Scientist: The surface this minibinder covers is a stretch of strands bordered by loops and a helix, on a NUDIX hydrolase from Pleomorphomonadaceae.

The target sequence is: MPWASSTGLRWRPWSPRTPATPSRPSTRCSTEPMPSRSIVRQPRVGVSVGVWRGGEVLLVERSGDPSGGLWSFPGGHLEWGEGLEDAARREVFEETGLRITIAGVPLVHEVILTGGDGDTFRHYVLIVFAATAAANAEPVAASDALSARFVPMSELGGLSLTPKLAEFIDRTKALAEG

The 70-residue starting binder is: PEEVSDEELERFLDEESPELIEAIAYAAYEKNGGLGKGSANPFVDSDPNYSEAYVTKEEYKEALKEWLSQ

Co-folded model of the target and the binder:
């Protein structure tokens, strides 16, 4: 079925609500760039990428401990004005040197950290992509990654993984295969 | 070993990967008995798409200090 070339889709027109009062007058006072990130309370958006080479998944080490540390997907923060897929490709490249192909629809993970006074001090929405790399891809750790490896599924039990990573490994494998 | 300052905490939270940020929160939660919502560790045994835990900023700083000293 030649979906990509079709113009046969028909959307019902969205109807605006009854028009309200006139728009607000323009203000000269600027919409300044946001101050330091720590001042404005808003959810942060990040990306995390399950990159597959055959049956092996790309993991990066986040620890300085020579006895081993925590392993996670490559990933990081979405920058202002950056598209989500661009952020995923940028983070994987910055941390591992690899170029990737995004696969399927991303998954969502939300983290809310709330202090003892009931004050939330960190709120993340993490967009978790599946992707593939070339069969001969070899990562080189950089940026905030200490190590980068394609890890066979049979070796995952020997690593300390960040929370919930095992579930996202399975889910991104399915997406990368599909 | 020095205390983690508010400025150091904010830099860590702004610059490090969200997965590492969550892992430090998990360590803080476990060390301090947790203030989680239910019968299980909210970072491991609950909804795989969602984590919510009460971890004070000071508890977070303690766990971060331990991480940085490894």
């Amino acid at each position: 079925m030649p979906w990509a070339s079709s113009t046969g889709l028909r959307w019902r027109p969205w109807s605006p609500r009854t028009p309200a009062t006139p728009s607000r007058p323009s203000t000269r006072c600027s919409t300044e760039p946001m101050p330091s990130r720590s001042i404005v309370r808003q959810p942060r958006v990040g990306v995390s990428v399950g990159v597959w080479r055959g049956g092996e998944v790309l993991l990066v080490e986040r620890s300085g401990d020579p006895s081993g540390g925590l392993w996670s997907f490559p990933g990081g923060h979405l920058e202002w004005g950056e598209g989500l897929e661009d952020a995923a490709r940028r983070e994987v490249f910055e941390e591992t040197g690899l170029r990737i192909t995004i696969a399927g629809v991303p998954l969502v993970h939300e983290v809310i950290l709330t202090g003892g006074d009931g004050d939330t001090f960190r709120h993340y929405v993490l967009i978790v992509f599946a992707a593939t790399a070339a069969a001969n891809a070899e990562p080189v750790a950089a940026s905030d990654a200490l190590s980068a490896r394609f890890v066979p599924m049979s070796e995952l039990g020997g690593l300390s993984l960040t929370p919930k990573l095992a579930e996202f490994i399975d889910r991104t494998k399915a997406l990368a295969e599909g | 070993p020095e205390e983690v300052s508010d400025e150091e905490l904010e830099r860590f939270l702004d610059e490090e990967s969200p997965e590492l940020i969550e892992a430090i929160a998990y360590a803080a939660y476990e060390k301090n008995g947790g203030l989680g919502k239910g019968s299980a560790n909210p970072f491991v045994d609950s909804d795989p798409n969602y984590s919510e835990a009460y971890v004070t900023k000071e508890e977070y700083k303690e766990a971060l200090k331990e991480w940085l000293s490894q």

How do they meet?

Colleague: The binder's first helix pairs acidic side chains with target arginines, its second lies against the strands, a long loop follows target residues 109 to 114, and its third helix covers target L113 and F121. All structures and outcomes here are computed, and none of these binders has been made or assayed.

Scientist: What does Y to N at position 50 do?

Colleague: The variant ranks about level with the start, so tyrosine stays. In the long loop, Y50 rests against target E110 and I112 and has a backbone hydrogen bond with target K164. Asparagine makes no lasting contact, and the binder shifts. The contacts don't explain why this costs so little.

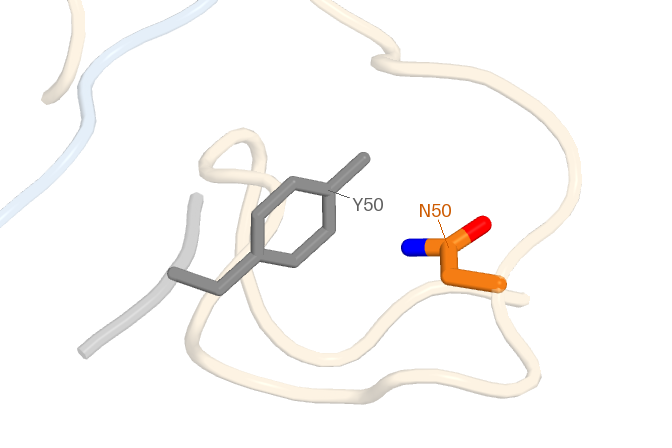
Y to N at position 50, old side chain gray and new orange, with no target residue, otherwise blue, near enough to draw. These views use one predicted model apiece and draw its polar contacts as dashes; the text goes by what most predictions agree on, which may be fewer bonds.

Scientist: And D to S at position 45, in the same loop?

Colleague: It ranks higher and becomes the best design so far. Aspartate has no stable partner, while serine just grazes target K164. Elsewhere, binder P18 gains packing with target H77, and binder E19 with target F168, so the benefit may be indirect.

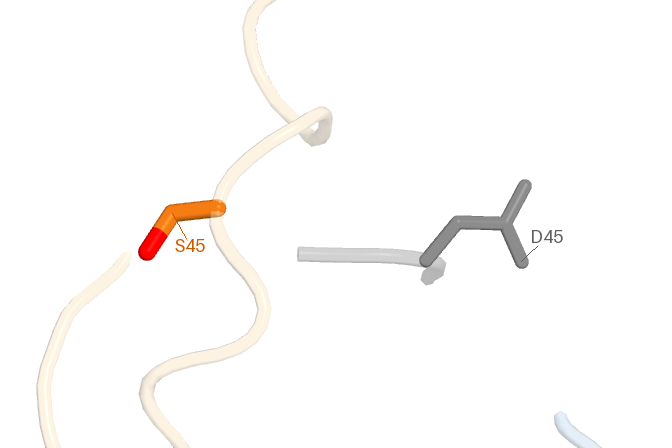
D to S at position 45, with no target residue near enough to draw.

Scientist: Suppose we combine S to P at position 17, L to Q at position 20 and Y to F at position 60.

Colleague: That ranks far lower, with no reliable placement on the target. Beforehand, binder S17 and L20 only brush the surface, while Y60 in the third helix lies against target L113 and F121. No single replacement can be blamed.

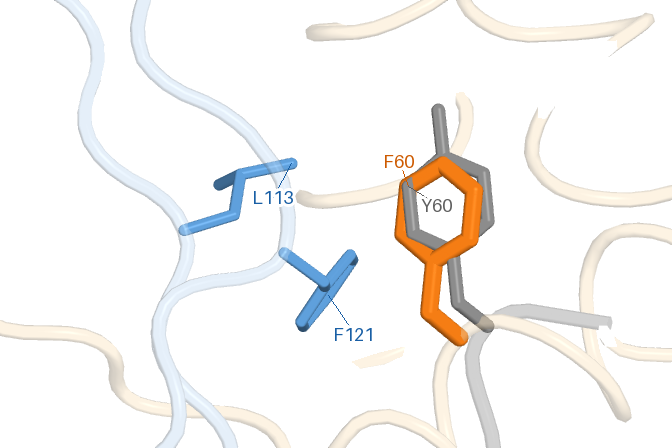
Y to F at position 60, with target L113 and F121.

Scientist: What about V to S at position 55, K to A at position 57 and Y to F at position 60?

Colleague: This is expected to be a far stronger binder, and all three replacements carry forward. The binder shifts, and its loop residue 55 trades backbone pairing with target T114 for pairing with D117. Where lysine meets only target F121, alanine also packs against target D119 and has a backbone hydrogen bond with D117. Phenylalanine keeps target L113 and F121 and adds T114, while binder S51 and Y54 pair with the backbone of target G116. Smaller side chains may let the backbones approach, though the credit belongs to the set.

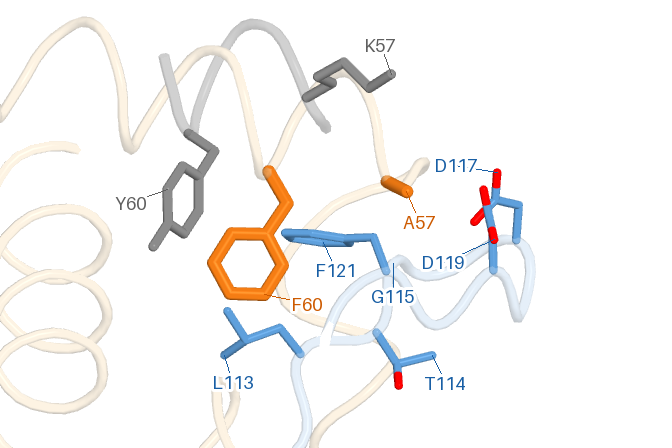
Y to F at position 60 and K to A at position 57, with target L113, T114, D117, D119 and F121.

Scientist: How about E to Y at position 16 with V to F at position 44?

Colleague: It ranks far below the best design so far and has no dependable pose. Binder E16 has a backbone hydrogen bond with target H77, and binder V44 skims target E110 and I112. An aromatic ring may be too bulky at either loop position.

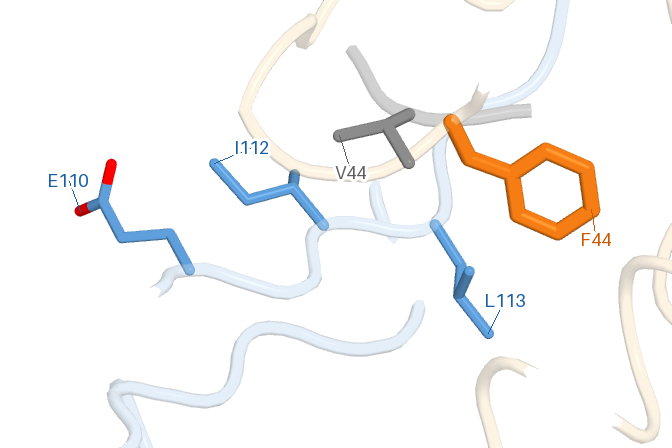
V to F at position 44, with target E110, I112 and L113.

Scientist: Take N to A at position 41, S to V at position 55 and A to K at position 57.

Colleague: A much weaker binder is expected. Loop position 41 stays out of steady contact either way, but binder residues 55 and 57 lose their bonds to target D117, and the pairing with target G116 disappears. Binder F60 is still present, so it apparently cannot hold that arrangement alone.

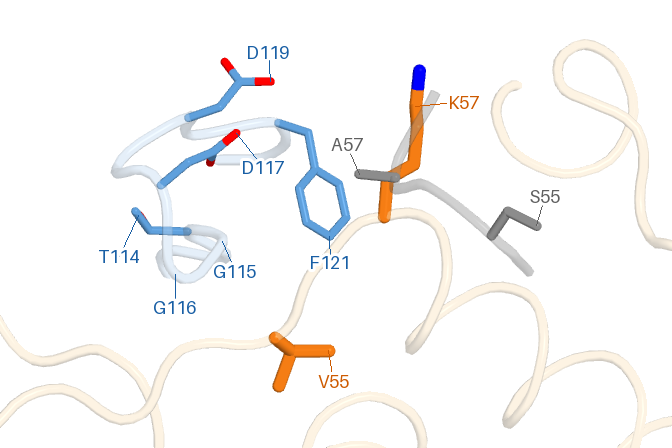
A to K at position 57 and S to V at position 55, with target T114, G116, D117, D119 and F121.

Scientist: What does S to P at position 17 do alone?

Colleague: The ranking hardly moves, and serine stays. It has no steady partner in the loop before the second helix, and proline, with a shift in pose, only grazes target R62, G75 and G76. Neither seems to contribute much.

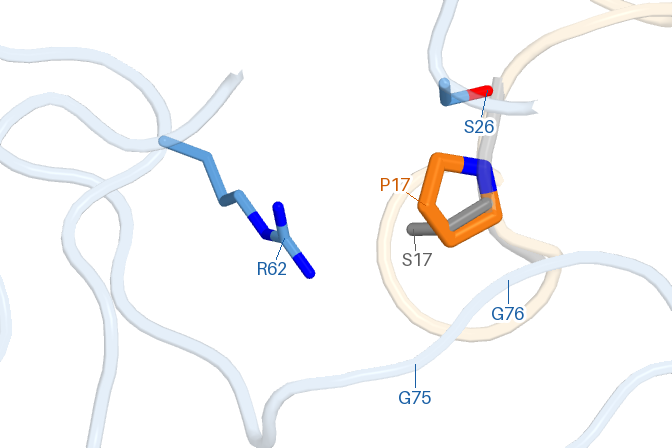
S to P at position 17, with target S26, R62, G75 and G76.

Scientist: In the second helix, what of L to S at position 20 with I to L at position 21?

Colleague: The pair ranks much lower. Position 20 exchanges faint contact with target S63 and L70 for faint contact with R62, and position 21 still meets target Y124. But the binder shifts, separating its F60 from target L113 and its L64 from target F121. The replacements may disturb how the helices sit together.

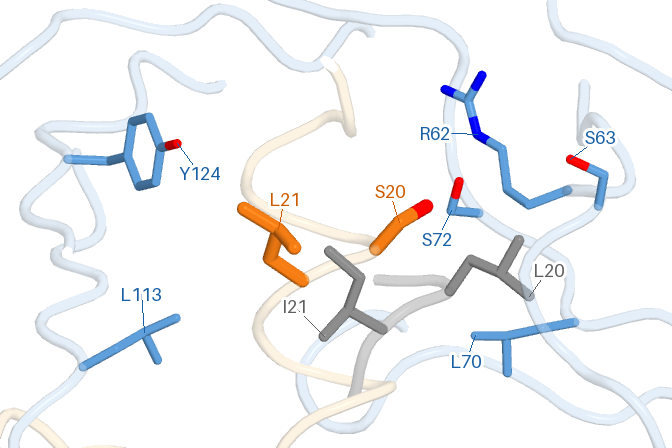
I to L at position 21 and L to S at position 20, with target R62, S63, L70 and Y124.

Scientist: And E to D at position 16, E to A at position 22 and S to V at position 55?

Colleague: That variant is expected to be a weaker binder. The shorter aspartate loses the bond to target H77. Alanine cannot reproduce glutamate's hydrogen bond to target H109 and scarcely reaches V111. Valine pairs with the backbone of target I112 and T114 instead of D117. Any of these could matter.

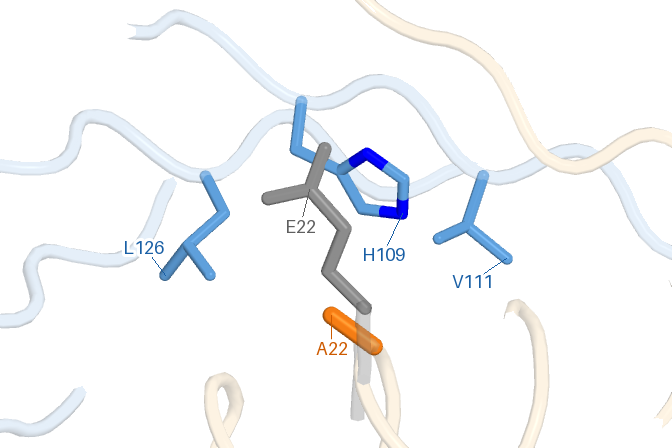
E to A at position 22, with target H109, V111 and L126.

Scientist: What happens with L to V at position 13?

Colleague: It ranks far lower, and its placement becomes uncertain. Leucine in the first helix nestles against target F121 and R122, with a backbone hydrogen bond to Y124. Valine is shorter and less suited to helices, so it probably fills this spot poorly.

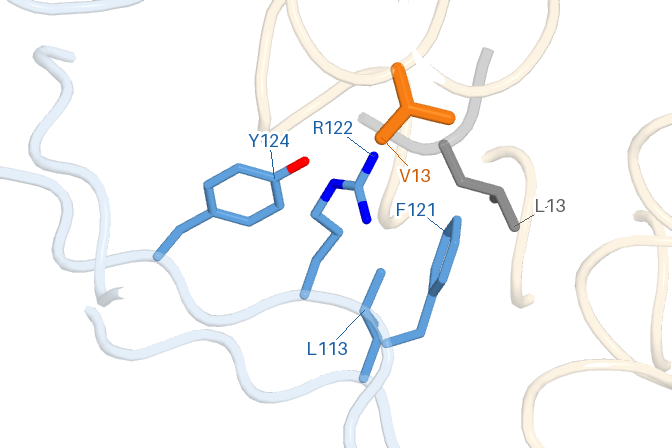
L to V at position 13, with target L113, F121, R122 and Y124.

Scientist: And L to Q at position 20 by itself?

Colleague: It ranks about the same, so leucine remains. Glutamine settles against target R62, where leucine only skims target S63 and L70. An added contact need not improve a design.

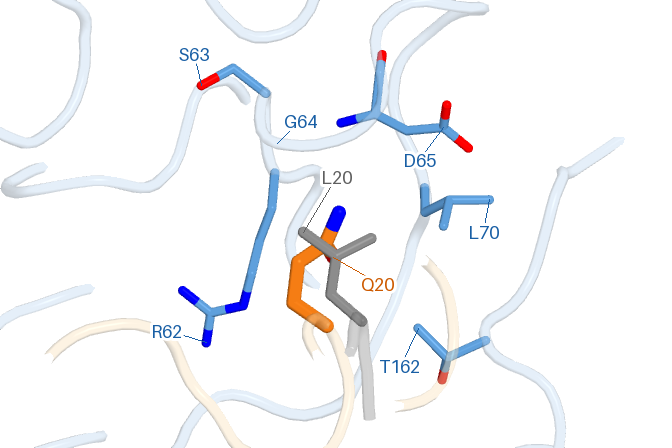
L to Q at position 20, with target R62, S63, G64 and L70.

Scientist: Consider E to Y at position 10, Y to M at position 26 and K to I at position 61.

Colleague: Expect a far weaker binder, with no trustworthy pose. Each helix is affected: binder E10 forms a salt bridge with target R122, binder Y26 covers target P163, and binder K61 leans on target F121. Losing the charge pair is a plausible cause, but it isn't isolated.

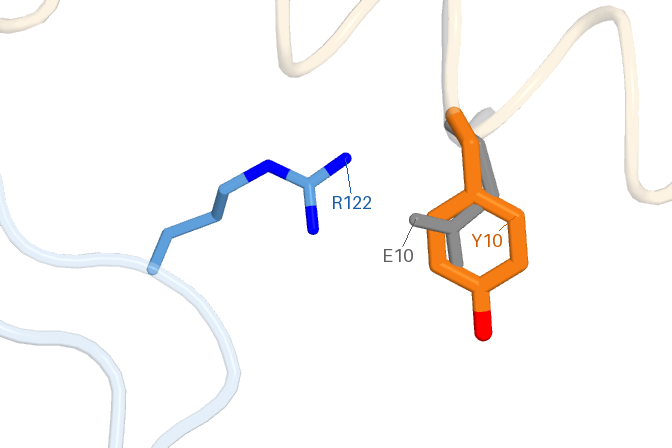
E to Y at position 10, laid onto the earlier pose, with target R122.

Scientist: What about S to D at position 45 with F to Y at position 60?

Colleague: Restoring those starting residues ranks far lower and leaves the binding mode unresolved. In the best design so far, S45 packs and pairs backbones with target I112, and binder F60 sits against target L113, T114 and F121. The added charge or hydroxyl may fit this arrangement badly.

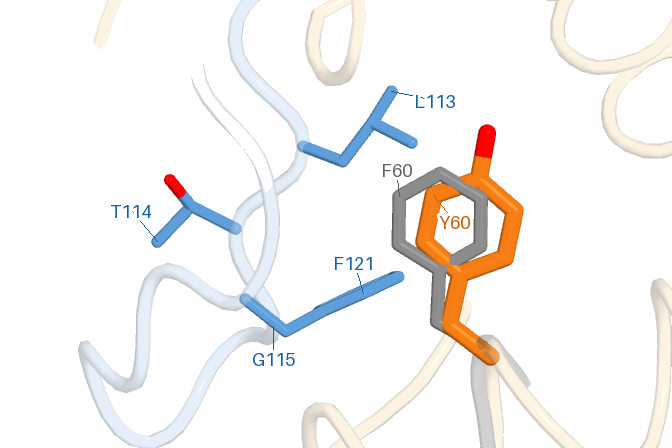
F to Y at position 60, laid onto the earlier pose, with target L113, T114, G115 and F121.

Scientist: How does E to R at position 22 fare?

Colleague: It ranks much lower, without a credible pose. Glutamate reaches from the second helix to hydrogen-bond with target H109 and lie against V111. Arginine is longer and oppositely charged, and probably cannot serve the same partners.

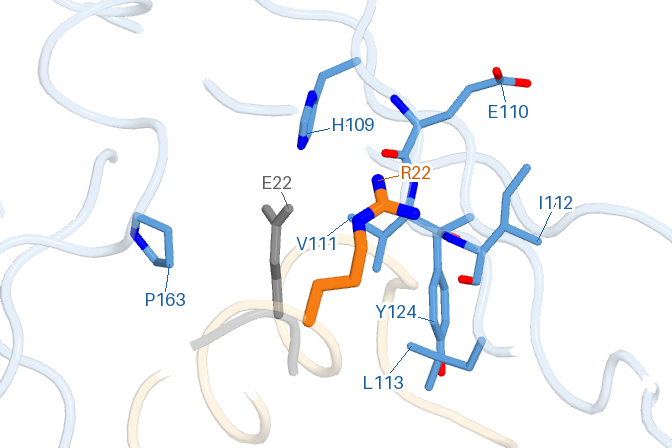
E to R at position 22, laid onto the earlier pose, with target H109, V111, Y124 and P163.

Scientist: And Y to L at position 26 with V to A at position 44?

Colleague: This ranks higher, and both replacements are kept. Leucine preserves tyrosine's packing against target P163, while alanine gives up valine's light touch on target E110 and I112. The binder shifts, its E22 gains a salt bridge with target K164, and its N49 meets target I112 and hydrogen-bonds to T114. Less bulk at either position may allow that adjustment.

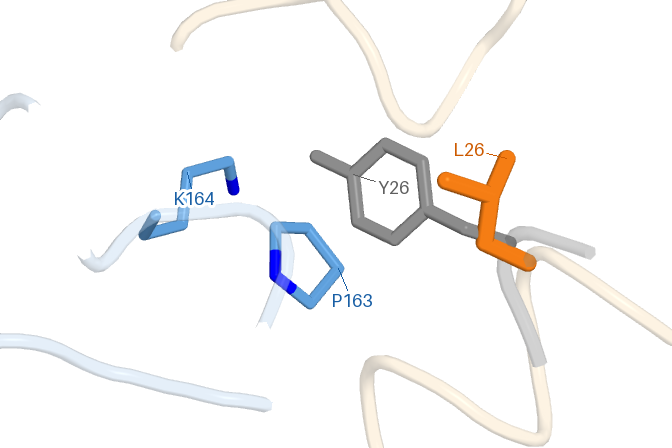
Y to L at position 26, with target P163 and K164.

Scientist: What of E to A at position 16, S to P at position 17 and W to Y at position 67?

Colleague: Together they rank far below the best design so far. Alanine keeps the backbone bond to target H77, and proline gains packing with target W14 and R62. Position 67, in the third helix, remains marginal, brushing target S63 instead of P66 and S67. The cost may lie in the shifted pose, which parts binder E22 from target K164 and binder P48 from target E110 and I112.

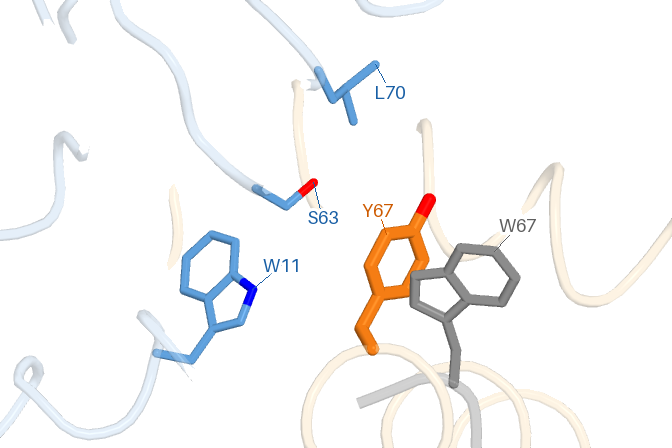
W to Y at position 67, with target W11, S63 and L70.

Scientist: How about L to I at position 20, S to V at position 55 and A to V at position 57?

Colleague: It is expected to be a much weaker binder, and it sits differently. Position 20 moves from target G64 to R62 and L70. Binder V55 pairs with target T114 instead of G116 and D117, and binder V57 keeps only target F121. Losing hold of that target loop again seems a likely cause.

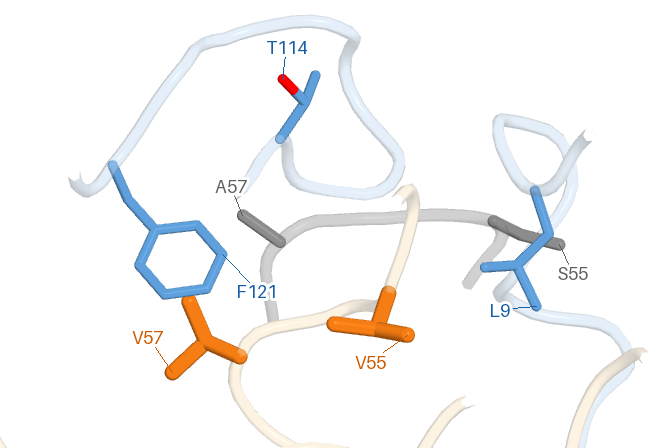
S to V at position 55 and A to V at position 57, with target L9, T114 and F121.

Scientist: Which design is best overall?

Colleague: The one carrying L26, A44, S45, S55, A57 and F60. It ranks far higher than the start, and its interface is predicted with confidence.

Its sequence is: PEEVSDEELERFLDEESPELIEAIALAAYEKNGGLGKGSANPFASSDPNYSEAYSTAEEFKEALKEWLSQ

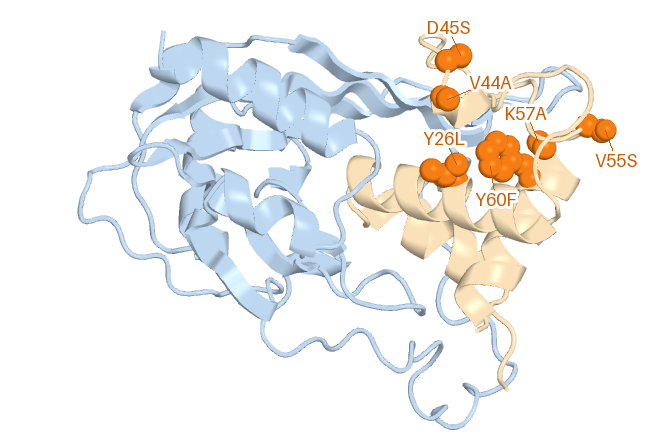
The final complex, target pale blue and binder pale orange, with side chains that differ from the start as orange spheres.

Scientist: So what does this target want from a binder?

Colleague: The predictions favor hydrophobic cover over target L113, F121 and Y124, supplied by binder L13, I21, F60 and L64, with binder L26 against target P163. They favor acidic side chains at binder positions 10 and 14 for target R122, and glutamate at 22 for target H109 and K164. Binder E19 also hydrogen-bonds to target S48, though positions 14, 19 and 64 are never varied. Small residues at binder positions 55 and 57 go with backbone bonds to target G116 and D117.

The clearest things to avoid are valine at binder position 13 and arginine at 22. Returning to valine at 55 or enlarging 57 also looks unfavorable, though that evidence comes only from combined replacements.